# Editing an antibody Fv against a Flavobacteriaceae XRE family regulator

The starting design is an antibody Fv of 231 residues, modelled against an XRE family transcriptional regulator from Flavobacteriaceae, or possibly one domain of it. All structures and outcomes here are computed, not measured. Numbering is sequential along each chain.

Target: MQRICIYSKDICWITGKSERYARDILRDIRLLHKKKKHQLITIAEACDYLGLPYDQVCELLNRRT

Starting design: VH: QVQLQQPGAELVKPGASVKLSCKASGYDLSELIFNWVKQRPGQGLEWIGNIDTDDGSTNYNEKFKRKATLTVDTSSSTAYMQLSSLTSDDSAVYYCVRSPKYAGIFPYWGQGTLVTVSA VL: DIVMTQAAPSVSVTPGESVSISCRSSKSISSNNGSSSVYWFLQRPGQSPQLLIYRISRRLSGVPDRFSGSGSGTAFTLRISRVEAEDVGVYYCLQSSLSSGTFGAGTKLELK

Backbone model:
Amino acid sequence: MQRICIYSKDICWITGKSERYARDILRDIRLLHKKKKHQLITIAEACDYLGLPYDQVCELLNRRT
Amino acid sequence: QVQLQQPGAELVKPGASVKLSCKASGYDLSELIFNWVKQRPGQGLEWIGNIDTDDGSTNYNEKFKRKATLTVDTSSSTAYMQLSSLTSDDSAVYYCVRSPKYAGIFPYWGQGTLVTVSA
Amino acid sequence: DIVMTQAAPSVSVTPGESVSISCRSSKSISSNNGSSSVYWFLQRPGQSPQLLIYRISRRLSGVPDRFSGSGSGTAFTLRISRVEAEDVGVYYCLQSSLSSGTFGAGTKLELK
């Protein structure tokens, strides 16, 4: 089963940045995509925003399980 | 949803200054960016600069460093741009843009303020 | 600073056909660091610009799939297939980072 959604601790893991930075990134993505409070953020959306390769990030995050 | 309110028009005299406002609603302004863009009638877009609402830090296009001054008032959720020493070249529409903090993306535009510099 | 050049000031296209709009940068724009990239906007007559494409090739939500962006290095392209009357307007490319931004001069799309 592949993960679709991304959370702040995942952003910390893939970027090496702080929890504050990760929350700011998620806020930016919500702004860009006009997300409502309950709507989740996808790995694809985060990769597009951060300029990261989707397949490599997906492989990394799924390997942790 | 982000909404940006800008005055529709400003009529000003040469040599004067004008302070344009951009009031944002729908989101907390404390950690987001305002960009400003100029468009002379029938012409293209020019980026003027931006301001971070969190710490007030600014970046300016070199062409506008002596023309524009960007500020924010967090208590009123309003960004301002002051244009000084106005000439006919400053007659243009001025857009404010609400942007994410960590990317130079311009997703939300105000309707623009038409500044007319006339004797 | 980076200069963005849209060599064609206008293009004419027959409704239903495809068109490409080009934009060239004076310096290579790397997507690896993520801080600088290329964007495409449409400004319809009497309206504010609207974002179509971010990060070279990503369509913003709600933008029809007949718009596509591509490019790397110094050469970037917006392709519009099956052009409709609502696509008429001026298309701008933008290079931007957190601290800077430069628009191309614009390319007007007209219907034949």

The heavy-chain CDR-H3 lies along a target helix bearing Y21, D24, I25, D28, L31 and L32, and also reaches the helical Y49. CDR-H1 meets target R20, R27 and L31, while the light chain contacts target L32, D48 and Y49. Each mutant is built on and compared with the reference, the best design so far.

## 1. Heavy-chain P100E

P100, in CDR-H3, rests against target D28, L31 and Y49. With glutamate there, the mutant ranks worse. It cannot be placed reliably on the target, plausibly because a carboxylate is unwelcome beside an aspartate and nonpolar side chains.

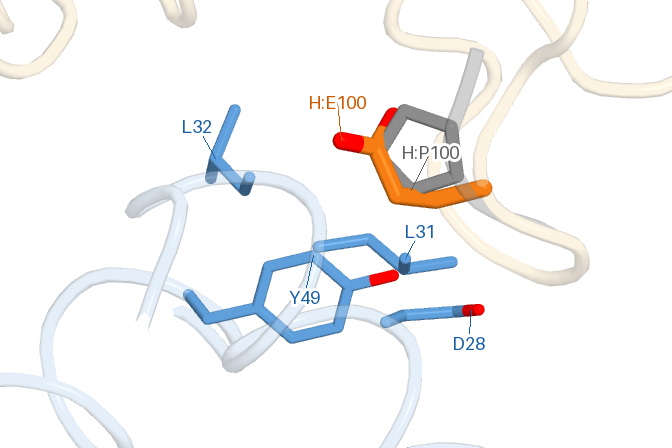
Heavy-chain P100E near target D28, L31, L32 and Y49, with the old side chain in gray, the new one in orange and target residues in blue. The close-ups each come from a single predicted structure, whose polar contacts are dashed; a bond that most other predictions lack is treated as absent in the text.

## 2. Light-chain Y54W

Y54 is a framework residue touching target L32. The modelled interface improves, and this mutant becomes the reference. Tryptophan keeps L32 and extends to target D48 and Y49, so its larger ring probably covers more of the patch. Heavy-chain Y27 also gains contact with target K36 and K37.

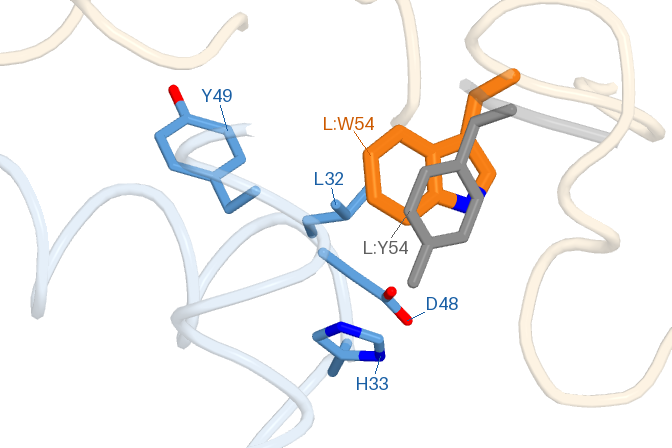
Light-chain Y54W with target L32, H33, D48 and Y49.

## 3. Heavy-chain A103N/Y108F

In CDR-H3, A103 touches target Y49, and Y108 lies against target L31 and K34. The pair ranks far worse. The pose shifts: N103 hydrogen-bonds to the backbone of target D48 and Y49, while F108 moves onto target D28, L31, L32 and Y49. Heavy-chain P100 loses target L31. The new bonds apparently do not pay for the rearrangement, which either edit could cause.

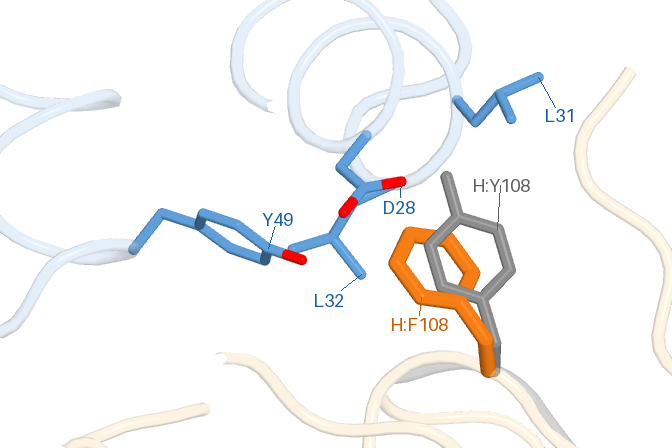
Heavy-chain Y108F with target D28, L31, L32 and Y49, the old binder overlaid on the new pose.

## 4. Heavy-chain Y102F

Y102 in CDR-H3 sits on target Y21, D24 and I25, and its backbone hydrogen-bonds to target D28. The ranking is essentially unchanged, so the reference stays. Phenylalanine keeps all these contacts, suggesting that the hydroxyl contributes little.

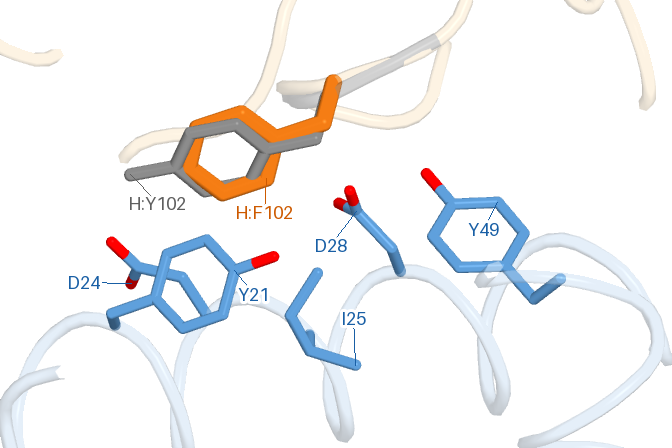
Heavy-chain Y102F with target Y21, D24, I25, D28 and Y49.

## 5. Heavy-chain L32V

This CDR-H1 leucine contacts target R27 and L31. The mutant ranks about level and is not kept. Valine only grazes target L31, so the leucine's packing seems dispensable.

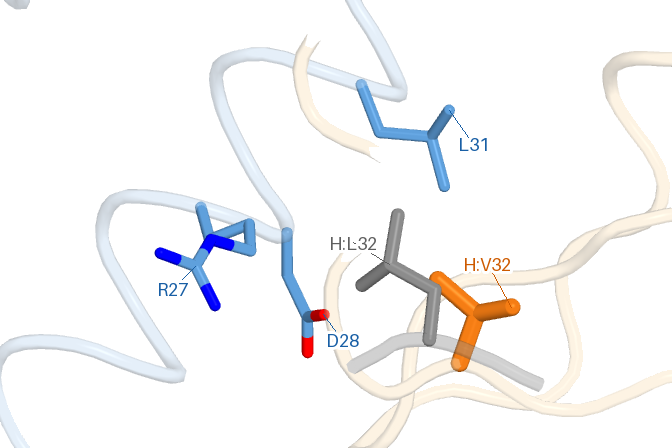
Heavy-chain L32V with target R27, D28 and L31.

## 6. Heavy-chain D28P/P100L

Heavy-chain D28, in CDR-H1, forms a salt bridge with target R30, and P100 touches target D28 and L31. The mutant is predicted to bind better and becomes the reference. P28 trades the salt bridge for packing against target R27, R30 and L31, while L100 adds target Y49. More nonpolar contact may explain the gain, though neither edit is tested alone.

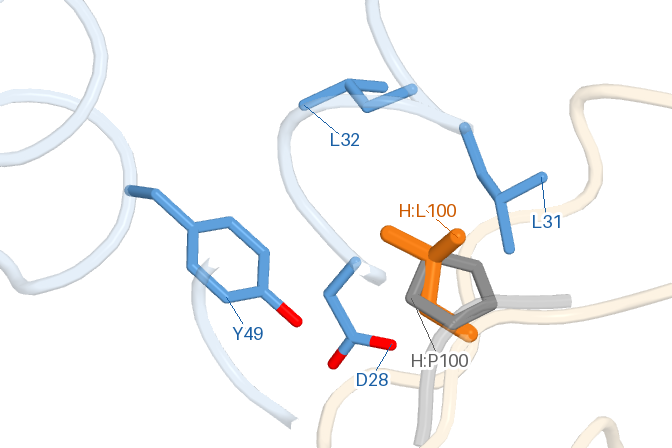
Heavy-chain P100L with target D28, L31, L32 and Y49.

## 7. Heavy-chain L100K

L100 lies among target D28, L31 and Y49. Lysine is computed to be strongly unfavorable, and no dependable pose emerges. Although it could in principle pair with target D28, it fares badly as glutamate did, suggesting that this site resists charge of either sign.

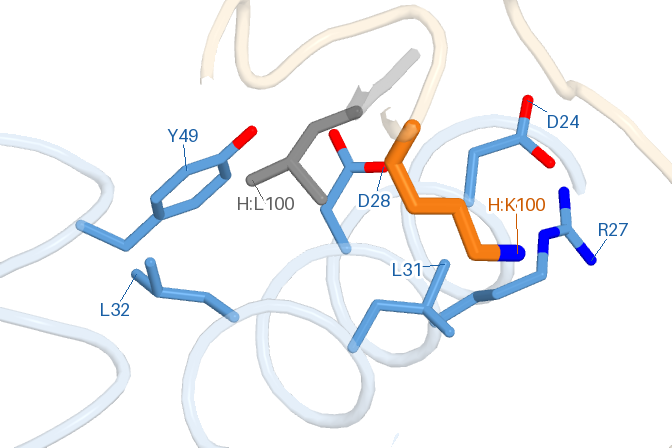
Heavy-chain L100K overlaid on the earlier pose, with target D24, R27, D28, L31, L32 and Y49.

## 8. Heavy-chain Y102F/A103S

Y102 covers target Y21, D24 and I25, and A103 touches target Y49. The modelled interface holds steady, as does the reference. F102 preserves the ring's contacts, and S103 adds a hydrogen bond to Y49. A small polar residue seems tolerated here, without evident benefit.

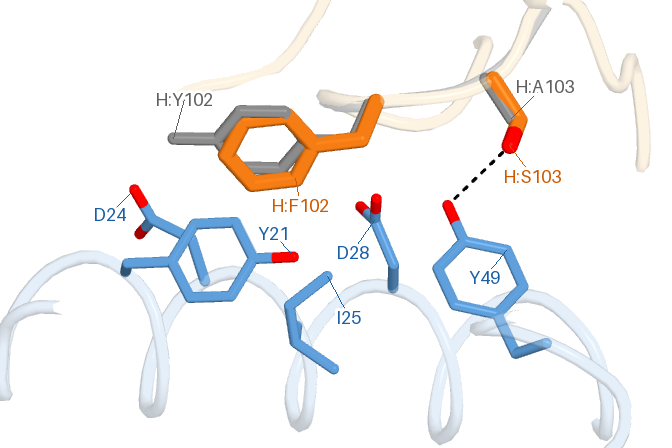
Heavy-chain Y102F/A103S with target Y21, D24, I25, D28 and Y49.

## 9. Heavy-chain L32F/A103L

Heavy-chain L32 has no lasting target contact in this reference, while A103 meets target Y49. The modelled interface deteriorates. F32 also stays off the target, and L103 still touches only Y49. Added bulk at either position may crowd the loops, but the contacts do not show why the mutant suffers.

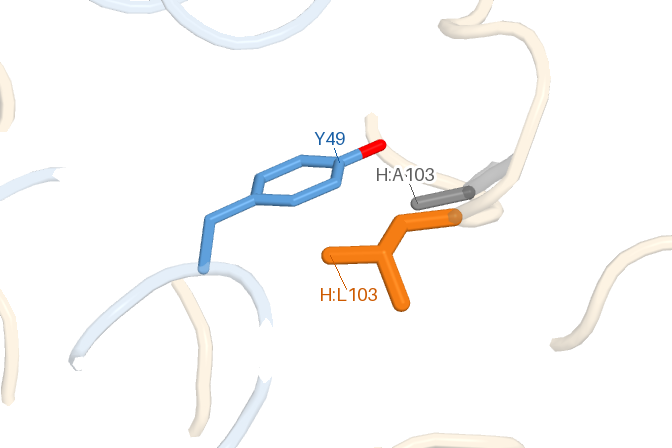
Heavy-chain A103L with target Y49.

## 10. Heavy-chain L32M/L100F

Heavy-chain L32 is clear of the target, and L100 contacts target D28, L31 and Y49. The mutant ranks much like the reference, which stands. M32 makes no stable contact, while F100 adds target L32. The pose shifts, and heavy-chain Y27 and P28 lose target R30, so gains and losses may cancel.

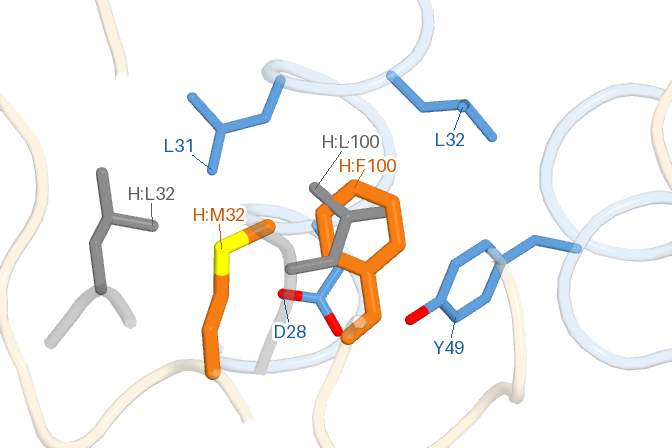
Heavy-chain L32M/L100F with target D28, L31, L32 and Y49.

## 11. Heavy-chain A103V/P107H

A103 touches target Y49. P107, also in CDR-H3, rests on target L32 and bonds through its backbone to target K34. The pair is predicted to bind far worse. V103 and H107 keep the packing, but the K34 bond disappears, as do CDR-H1 contacts with target R30 and K37. Losing proline's rigidity or adding a branched side chain could each distort the loop.

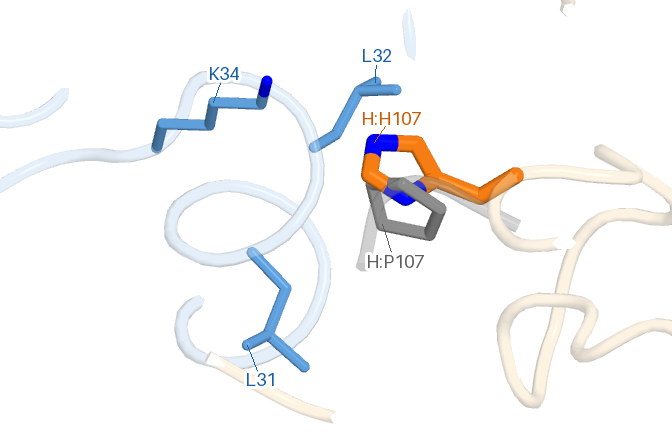
Heavy-chain P107H with target L31, L32 and K34.

## 12. Heavy-chain Y102F/I105L

Y102 lies on target Y21, D24 and I25, and I105 in CDR-H3 meets target L32. Together the edits are computed to be unfavorable. Both new residues keep their partners, though heavy-chain P28 loses target R30. Because Y102F was neutral alone, the altered branching at 105 is the likelier cause, but the contacts explain little.

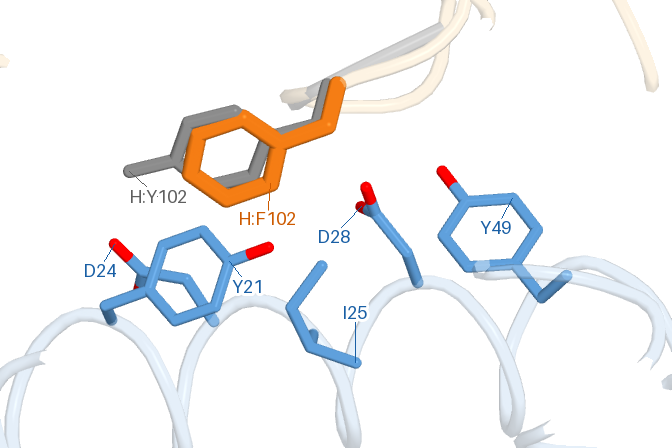
Heavy-chain Y102F with target Y21, D24, I25, D28 and Y49.

## 13. Heavy-chain K101W

K101 in CDR-H3 hydrogen-bonds through its backbone to target D28, and its charge lies near the similarly charged target R20. The mutant ranks far worse. Its placement on the target is uncertain. Tryptophan may be too bulky here, or lysine's charge may be useful near the target's acidic D24 and D28.

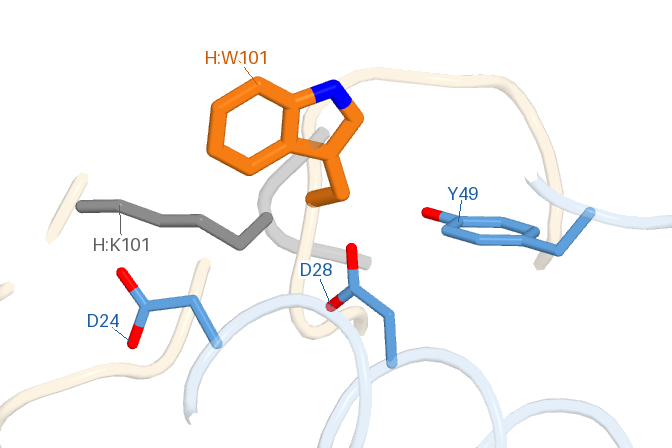
Heavy-chain K101W overlaid on the earlier pose, with target D24, D28 and Y49.

## 14. Heavy-chain L100Y/Y108F

L100 contacts target D28, L31 and Y49, while Y108 lies against target L31 and K34 and hydrogen-bonds to the L31 backbone. The modelled interface deteriorates. Y100 adds packing and a hydrogen bond to the backbone of target L32, but F108 loses steady contact with the target. Both mutants carrying Y108F fare poorly, hinting that the hydroxyl helps seat this ring, although the edit is never isolated.

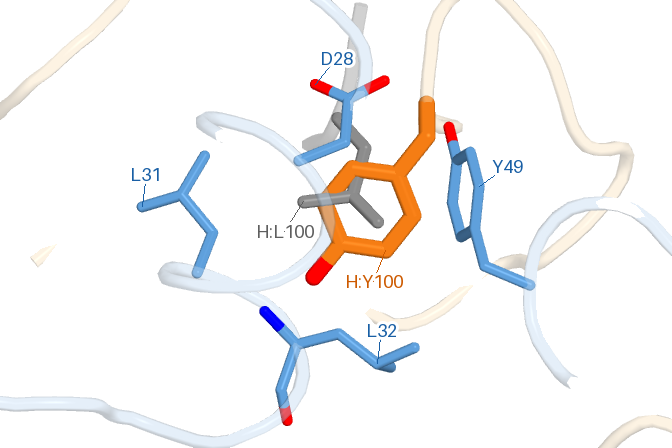
Heavy-chain L100Y with target D28, L31, L32 and Y49.

## 15. Heavy-chain L32F/Y102P

Heavy-chain L32 has no regular target partner, whereas Y102 covers target Y21, D24 and I25 and bonds through its backbone to target D28. The pair is computed to be strongly unfavorable, and no convincing pose is found. Proline lacks both the aromatic ring and a backbone NH, so it probably undoes this anchor. L32F may contribute too.

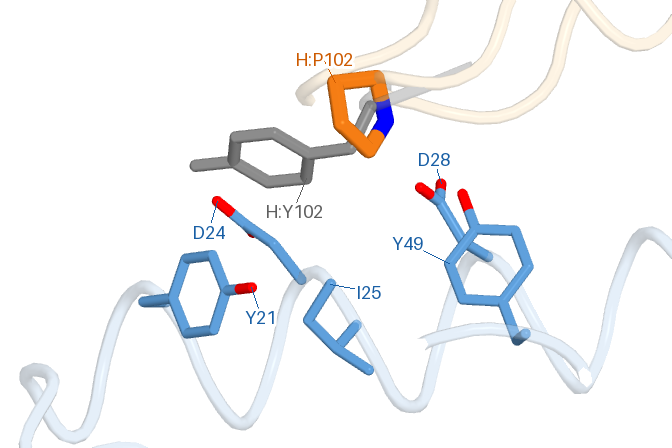
Heavy-chain Y102P overlaid on the earlier pose, with target Y21, D24, I25, D28 and Y49.

## 16. Heavy-chain L32G/Y102F

Heavy-chain L32 makes no persistent target contact, and Y102 sits on target Y21, D24 and I25. The mutant ranks better and becomes the reference. F102 retains its contacts, and G32 just brushes target R27. Nearby, heavy-chain Y27 and the E31 backbone engage target R27, and heavy-chain L29 reaches target L31, although Y108 loses its hydrogen bond. With Y102F previously neutral, glycine may be letting CDR-H1 settle against the helix, but it is not tested alone.

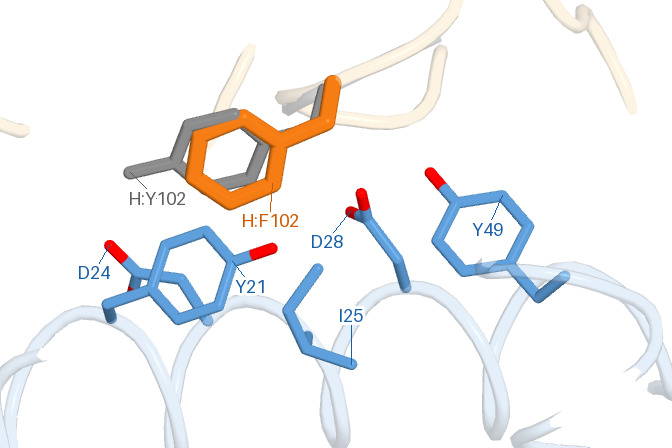
Heavy-chain Y102F with target Y21, D24, I25, D28 and Y49.

## 17. Heavy-chain P28T

P28 rests against target R27 and L31. The computed effect is about neutral, and proline stays. Threonine keeps L31 and exchanges R27 for target R30, suggesting that proline is not essential here.

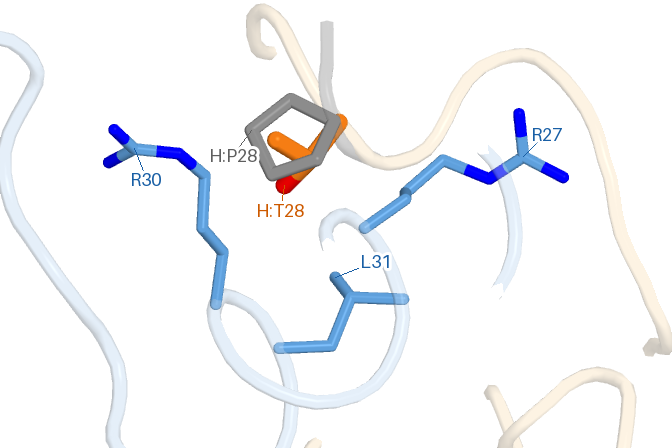
Heavy-chain P28T with target R27, R30 and L31.

## 18. Heavy-chain Y27Q

Y27 in CDR-H1 leans on target R27. Predicted binding is about the same, so the reference is retained. Glutamine makes no lasting contact, which implies that the ring adds little.

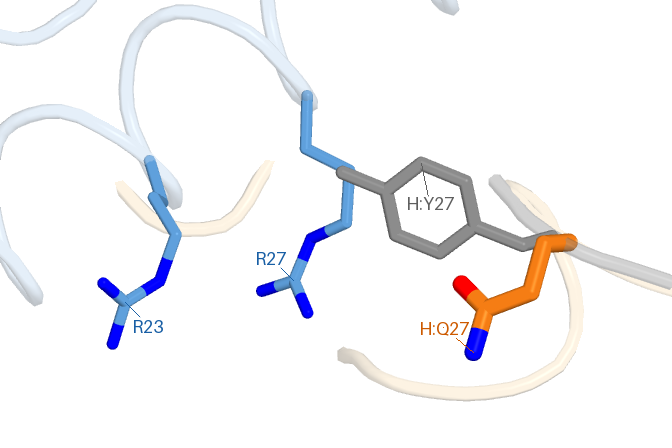
Heavy-chain Y27Q with target R23 and R27.

## What the predictions favor

The best design is mutant 16, carrying light-chain Y54W and heavy-chain D28P/L32G/P100L/Y102F. It ranks far better than the start, with moderate confidence in its predicted interface.

Final design: VH: QVQLQQPGAELVKPGASVKLSCKASGYPLSEGIFNWVKQRPGQGLEWIGNIDTDDGSTNYNEKFKRKATLTVDTSSSTAYMQLSSLTSDDSAVYYCVRSLKFAGIFPYWGQGTLVTVSA VL: DIVMTQAAPSVSVTPGESVSISCRSSKSISSNNGSSSVYWFLQRPGQSPQLLIWRISRRLSGVPDRFSGSGSGTAFTLRISRVEAEDVGVYYCLQSSLSSGTFGAGTKLELK

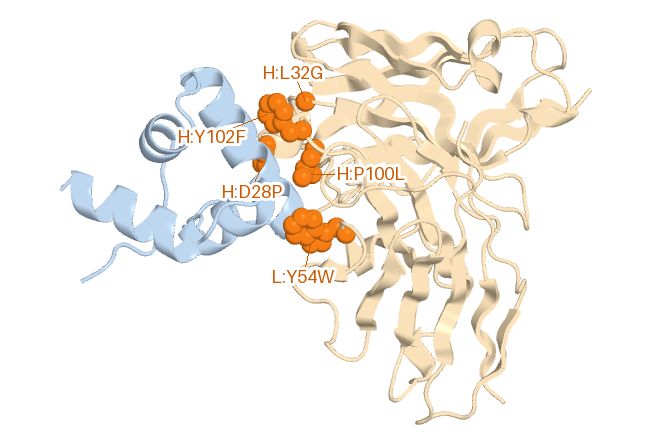
The whole final complex, with the target in pale blue, the binder in pale orange and side chains that differ from the start as orange spheres.

The predictions favor nonpolar coverage of target L31, L32 and Y49. Tryptophan at light-chain 54 gives the one gain traceable to a single edit. Heavy-chain 100 suits an uncharged, hydrophobic residue such as leucine, with no evident benefit from aromatic rings. Heavy-chain 102 suits tyrosine or phenylalanine over target Y21, D24 and I25, and the backbones of 101 and 102 hold target D28.

In CDR-H1, the best design has glycine at 32, while 27 and 28 tolerate substitution. The models favor keeping heavy-chain K101, I105, P107 and Y108, and a small residue at 103, though apart from K101 this rests on paired edits. They disfavor charge at heavy-chain 100, tryptophan at 101 and, less certainly, proline at 102 or phenylalanine at 32.